# Mutating a minibinder against a phospholipase D-like protein

The target was a phospholipase D-like domain-containing protein from Burkholderiales, and the sequence used may represent just one domain of it. The binding site spanned several helices and nearby loops, mixing exposed aromatic rings with charged and small polar side chains. Every structure and outcome described here was a computational prediction, and none came from an assay.

Target sequence: MSTFIWNQPKTGEHGHFAAISRELIDAHIISMCSGHLKFGGVKAIGDELKKAVDRGARVIFYSNDKHTERDAAEALAKLGVEHIVVDHSRAYLHTKLYCFEAGDRYSAIVGSANITKAALTSNEELSYVVDGIKGDPQHRQLAAYPAYLDHRCRQDQAPRIDKNGNPIPLVYR

Starting binder, 72 residues: MSRHEEIQTLRYDLLSALDKLENVNKAGGSAANRARRAELLARIRSLSSQLRALGQGRWVDRALADFARENR

Co-folded model of the target and the binder:
């Protein structure tokens, strides 16, 4: 059932920390688009991210290279999480979209909150939470965006040819 | 409230208190800020104690260490 969430000082059960933590528990596919990415945000959900990786879930983050803290990227790498840092000059990532698939269902959280300690807890942030059956019309429409972003990022990593005609290897993190 | 929900609420409260403490530390040393800082430190100690009583001592240790690292 779709609903709105926002951070609440007295009860965190309808806030972003609780909502994201809850979705991470059982998901086997986790796609996190966050324009700003900070160490405190990654660490806040780090236990659940590690558990997801340990159980074999596919976990991928996309963040804006202009707004990604080095320590946050290092924390994701230590957890074994795939992380694509998007070149802001090609695509200025400002999306805050968190997609999850578990069993035959999907869910997503979309709104104002980046993966930062402040946005997950103290800031005034509002998001919409959707859920449904995997492959339904809403899921297909929603899933098109992270698929588009991933393809665009990997397209920019296509092999290039140097002046001697040799392929230049691409490395993406 | 289930034990899992109680733990998640306390974790949220601790992370929020740490975020607020970070903001107070940046705001300077006025008397009002010193009083607010003292209140936040007491709250953080209380939340930490409650979480340790629920077996979350390792999580608390990491959260406090991460805060210290973030605020050097």

The binder met the site with two helices. Helix 1 lay across the target's Phe17 and the stretch from Lys117 to Ser122. Helix 3 covered the target's Phe39 and reached the charges around it, including Lys43, Asp47 and Asp71. A script chose the mutations, all in the binder, and each mutant was built from the running best and compared with it.

1. Mutant D19M; predicted binding to the target was sharply diminished. In helix 1, the binder's Asp19 had rested against the target's Lys117, Ala118 and Ser122, forming a hydrogen bond with the serine. With methionine there, the complex could not be modelled reliably, so there were no new contacts to inspect. Methionine is longer than aspartate, and one plausible reading was that it needed more room than this spot allowed. The starting design remained the running best.

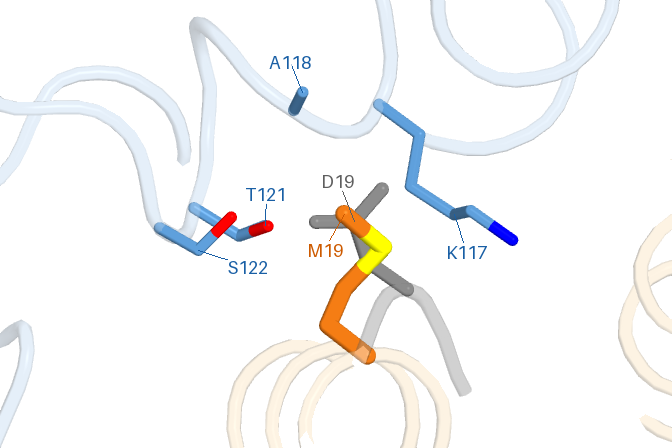
D19M beside the target's Lys117, Ala118, Thr121 and Ser122, with the old side chain in gray, the new one in orange and target residues in blue. Only one of the repeated predictions is pictured each time, with dashes for its possible hydrogen bonds; the text follows the consensus of the predictions, so the two can differ.

2. Consider L15I+S16T. Relative to the running best, the predicted affinity was greatly lowered. The binder's Leu15 had sat against the target's Phe17 and Ala44, while its neighbour Ser16 hydrogen-bonded to the target's Ser122. The mutant had no dependable bound structure. Both replacements branch at the beta carbon, which puts bulk close to the backbone and tends to suit a helix less well. Either could have been responsible, and both were dropped.

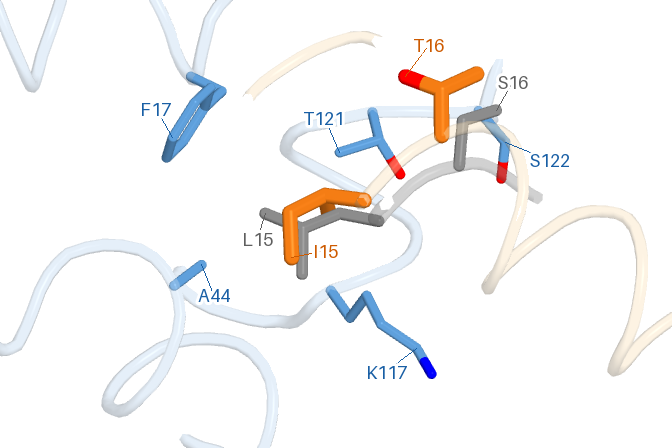
L15I+S16T with the target's Phe17, Ala44, Lys117, Thr121 and Ser122.

3. Once Y12F was in the sequence, the computed affinity was higher. Tyr12, in the binder's helix 1, had hydrogen-bonded to the backbone of the target's Gln8 and Thr121, and had also touched Gly12 and Phe17. Phenylalanine, lacking the hydroxyl, gave up those bonds. It stayed against the target's Phe17 and Thr121 and now met Asn7 and Pro9. A partly buried hydroxyl must repay the cost of leaving water, so the plain ring may simply have been the easier fit. Y12F was carried forward into the running best.

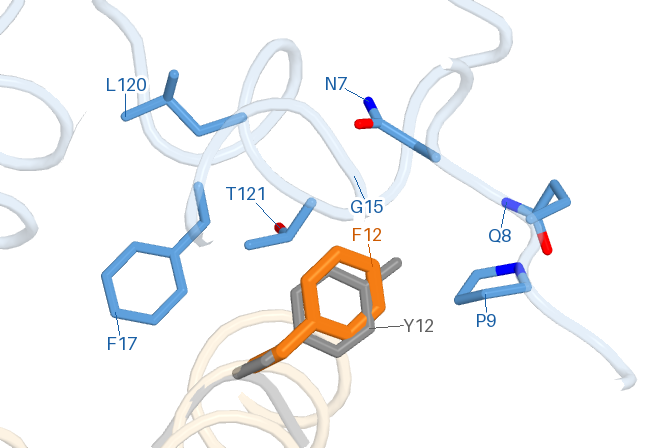
Y12F among the target's Asn7, Gln8, Pro9, Gly15, Phe17, Leu120 and Thr121.

4. When L15I was made on its own, predicted binding went down steeply. The binder's Leu15 had still been in contact with the target's Phe17 and Ala44, and with isoleucine no trustworthy complex emerged. This mutation could therefore have accounted for the result of mutant 2 without any help from S16T. Leucine and isoleucine are the same size and similarly hydrophobic, which suggested that shape mattered here. Leu15 was kept.

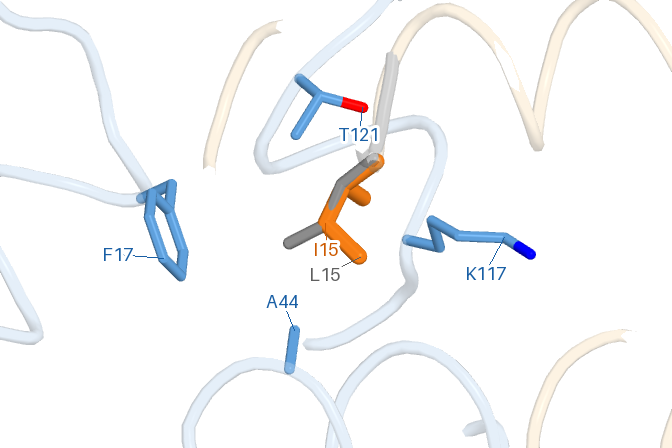
L15I laid onto the earlier design's pose, with the target's Phe17, Ala44, Lys117 and Thr121.

5. L15Q+E70K was likely a major setback, going by predicted binding. The first mutation put a polar amide where leucine had met the target's Phe17 and Ala44. The second reversed a charge in helix 3, where the binder's Glu70 had leaned on the target's Phe39 and formed a salt bridge with Lys117. The mutant could not be placed on the target with any certainty. Losing leucine's hydrophobic fit and pointing one lysine at another were both reasonable explanations, but their effects could not be separated. Neither mutation was retained.

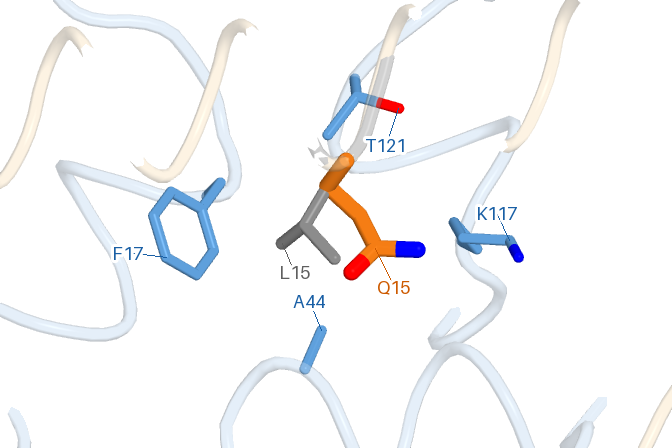
L15Q laid onto the earlier design's pose, near the target's Phe17, Ala44, Lys117 and Thr121.

6. R69H improved binding in the model. Arg69, in the binder's helix 3, had lain against the target's Phe39 and formed a salt bridge with Asp71, but its positive charge was also close to the target's Lys78. Histidine kept the Phe39 contact and reached Asp71 with a hydrogen bond, while the binder's Arg72 picked up a salt bridge to that same aspartate. The shorter, mostly neutral ring probably eased the repulsion while leaving the acid well partnered. R69H joined Y12F in the running best.

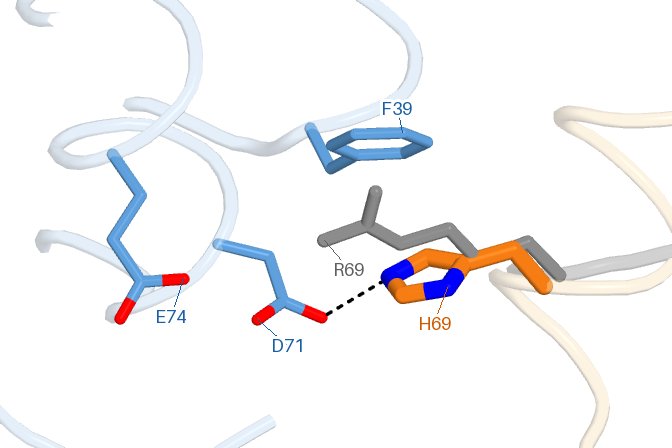
R69H next to the target's Phe39, Asp71 and Glu74.

7. Mutant T9E; predicted target binding was essentially preserved. Thr9, early in the binder's helix 1, had touched the target's loop residue His14 and hydrogen-bonded to it. Glutamate found no lasting partner, and the binder's Phe12 lost its own contact with His14. That so little changed suggested this loop contributed only modestly to the interface. With no gain, the mutation was not adopted.

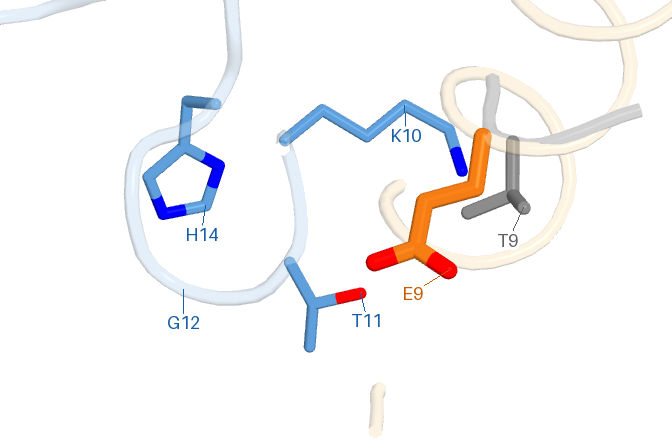
T9E near the target's Lys10, Thr11, Gly12 and His14.

8. Consider E5Q. The computed affinity was neither appreciably raised nor lowered relative to the running best. The binder's Glu5, near the start of helix 1, had made no persistent contact with the target, and glutamine made none either. Removing a charge this far out on the rim apparently mattered little, and Glu5 stayed.

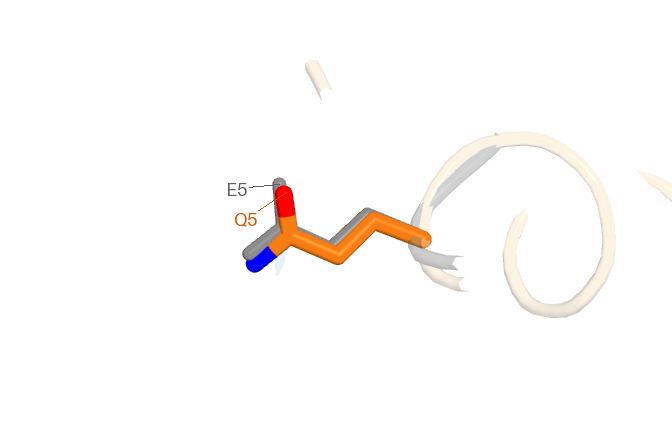
E5Q, with no target residue close enough to be drawn.

9. With L18Q+D19A in the sequence, the predicted affinity was higher. In helix 1, the binder's Leu18 had only grazed the target's Lys117, whereas glutamine formed a hydrogen bond with it. Ala19 stayed against the target's Lys117 and Ala118 but gave up aspartate's hydrogen bond to Ser122. The binder's Ser16 also lost its hydrogen bonds to Ser122, settling against that residue and Thr121 instead, and the binder's Lys20 came into contact with Ser122. An amide suits a lysine's charged tip, and a small alanine may have let the helix sit more snugly, in keeping with methionine's poor showing there. Neither mutation was tested alone, so the credit belonged to the pair, and both entered the running best.

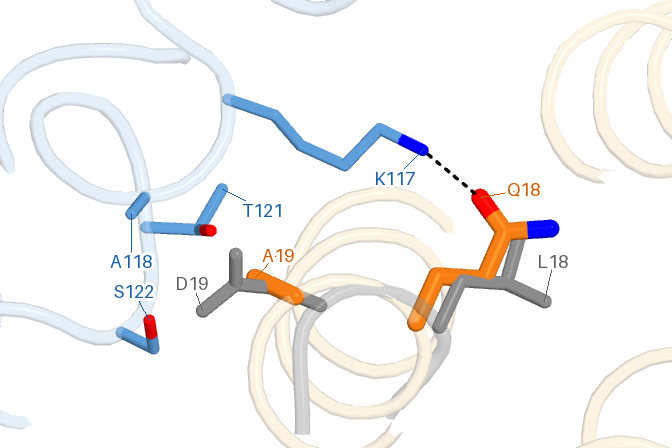
L18Q+D19A beside the target's Lys117, Ala118, Thr121 and Ser122.

10. When F12Y put the hydroxyl back, predicted binding went down. The binder's Phe12 had been touching the target's Asn7, His14, Phe17 and Thr121. Tyrosine held on to Phe17 and Thr121 and hydrogen-bonded to the Thr121 backbone, but it lost Asn7 and His14, and the binder's Ser16 slipped away from the target's Ser122. Phenylalanine had now been favored in two different backgrounds, suggesting that the ring's fit was worth more than an added hydrogen bond. Phe12 was kept.

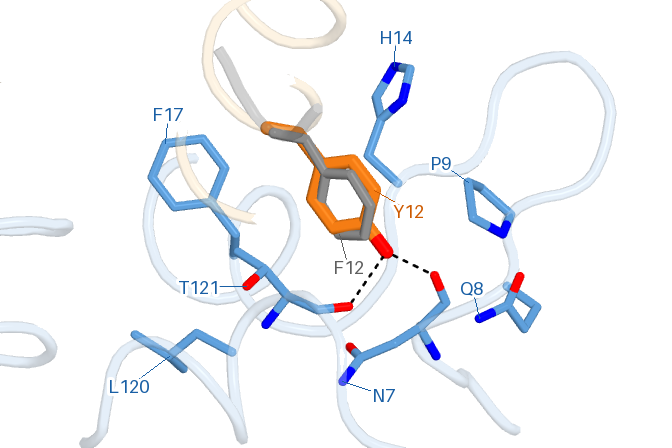
F12Y among the target's Asn7, Gln8, Pro9, His14, Phe17, Leu120 and Thr121.

11. Q8L was likely a wash for predicted affinity. The binder's Gln8, in helix 1, had only brushed the target's Phe17 and Ser21. Leucine made similarly faint contact with those residues and with Arg22, while the binder's Ser16 lost touch with the target's Ser122. A hydrophobic side chain helps mainly when it becomes buried, and this one seemed too peripheral for that. The running best was unchanged.

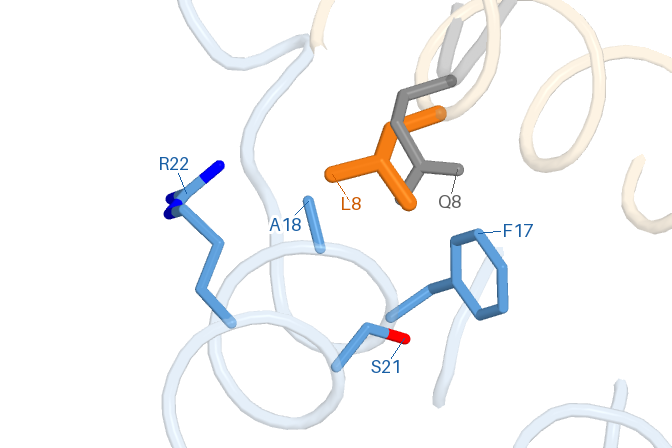
Q8L near the target's Phe17, Ala18, Ser21 and Arg22.

12. R62Q had no clear effect on modelled binding. Arg62, in the binder's helix 3, had formed a salt bridge with the target's Asp47. Glutamine lost it and just skimmed the target's Lys43. Salt bridges open to solvent often add little, because water serves both charges well, and this may have been such a case. Arg62 remained.

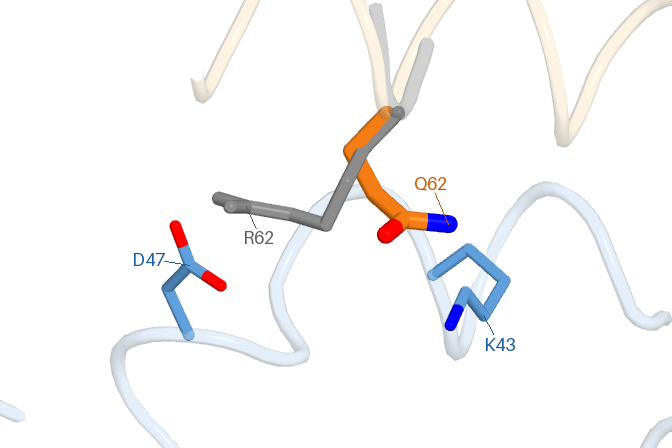
R62Q with the target's Lys43 and Asp47.

13. Mutant D66S; predicted target binding was diminished. One helical turn on from Arg62, the binder's Asp66 had lain against the target's Phe39 and Lys43 and formed a salt bridge with the lysine. Serine still touched Lys43 but lost both the charge pairing and the Phe39 contact. The binder's Glu70 also lost its hydrogen bond to the backbone of the target's Gly40. Unlike Arg62, this charged residue appeared to help seat helix 3 as a whole, and it was kept.

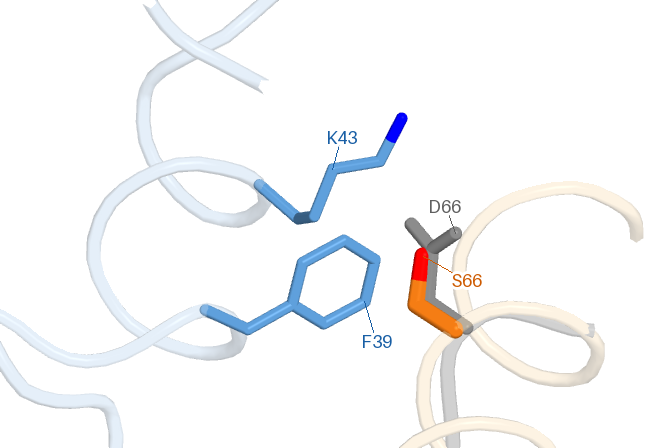
D66S beside the target's Phe39 and Lys43.

14. Consider Q8L+R62Q. Against the running best, the predicted affinity stayed about level. The binder's Leu8 now made fuller contact with the target's Phe17 than glutamine had. Its Gln62 again traded the salt bridge with the target's Asp47 for a glancing touch on Lys43, and its Ser16 again lost the target's Ser122. Two mutations that were neutral apart were also neutral together, and the pair was set aside.

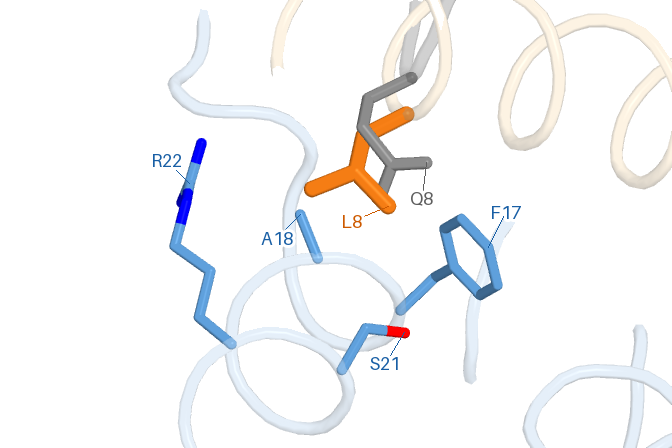
Q8L from the double mutant, with the target's Phe17, Ala18, Ser21 and Arg22.

15. Once T9V was in place, the computed affinity was about the same. Valine resembles threonine in shape but has a methyl group in place of the hydroxyl. The binder's Thr9 had hydrogen-bonded to the target's His14, and valine made no consistent contact with the target at all. Since glutamate had given the same result, that bond looked dispensable. The mutation was not carried forward.

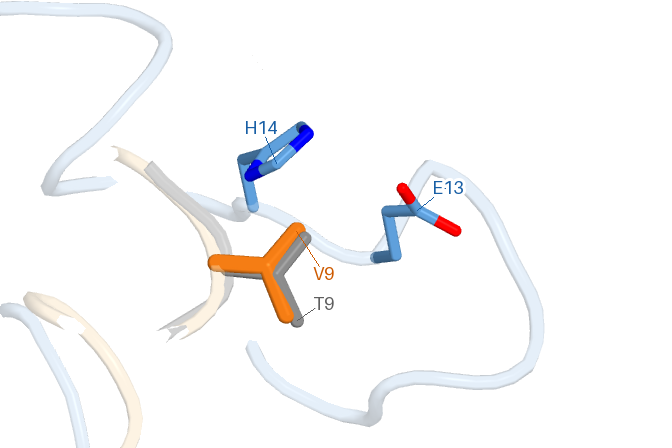
T9V near the target's Glu13 and His14.

The best design overall was mutant 9, which carried Y12F+L18Q+D19A+R69H. It was predicted to bind far better than the starting design, and its interface was modelled with confidence.

Final binder: MSRHEEIQTLRFDLLSAQAKLENVNKAGGSAANRARRAELLARIRSLSSQLRALGQGRWVDRALADFAHENR

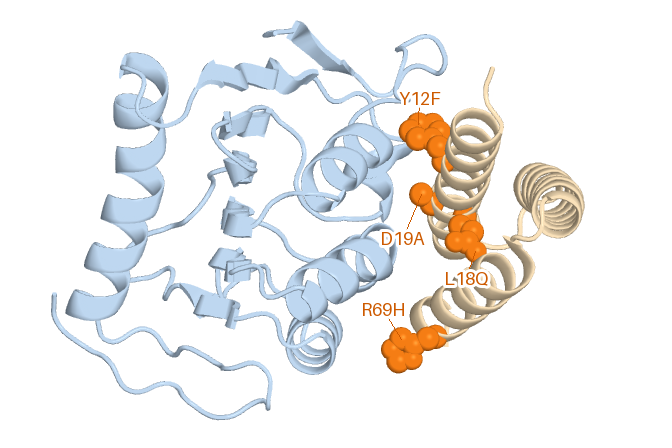
The whole final complex, with the target in pale blue, the binder in pale orange and the side chains that differ from the start as orange spheres.

On helix 1, the predictions favored hydrophobic side chains of the right shape around the target's Phe17: phenylalanine at binder position 12 and leucine at 15. Against the target's Lys117 and Ala118, they favored a hydrogen-bonding glutamine at 18 together with a small alanine at 19.

On helix 3, they favored residues that covered the target's Phe39 while satisfying the polar groups around it. Aspartate at binder position 66 paired with the target's Lys43, and histidine at 69 bonded to Asp71 without bringing a full positive charge near Lys78. Glutamate at 70 reached the target's Lys117 and Gly40, although it was never changed on its own.

The substitutions tried at binder positions 5, 8, 9 and 62 made little predicted difference. The choices to avoid, by these predictions, were tyrosine at 12, isoleucine at 15, a long methionine at 19 and serine in place of the acid at 66, along with the combination of glutamine at 15 and lysine at 70.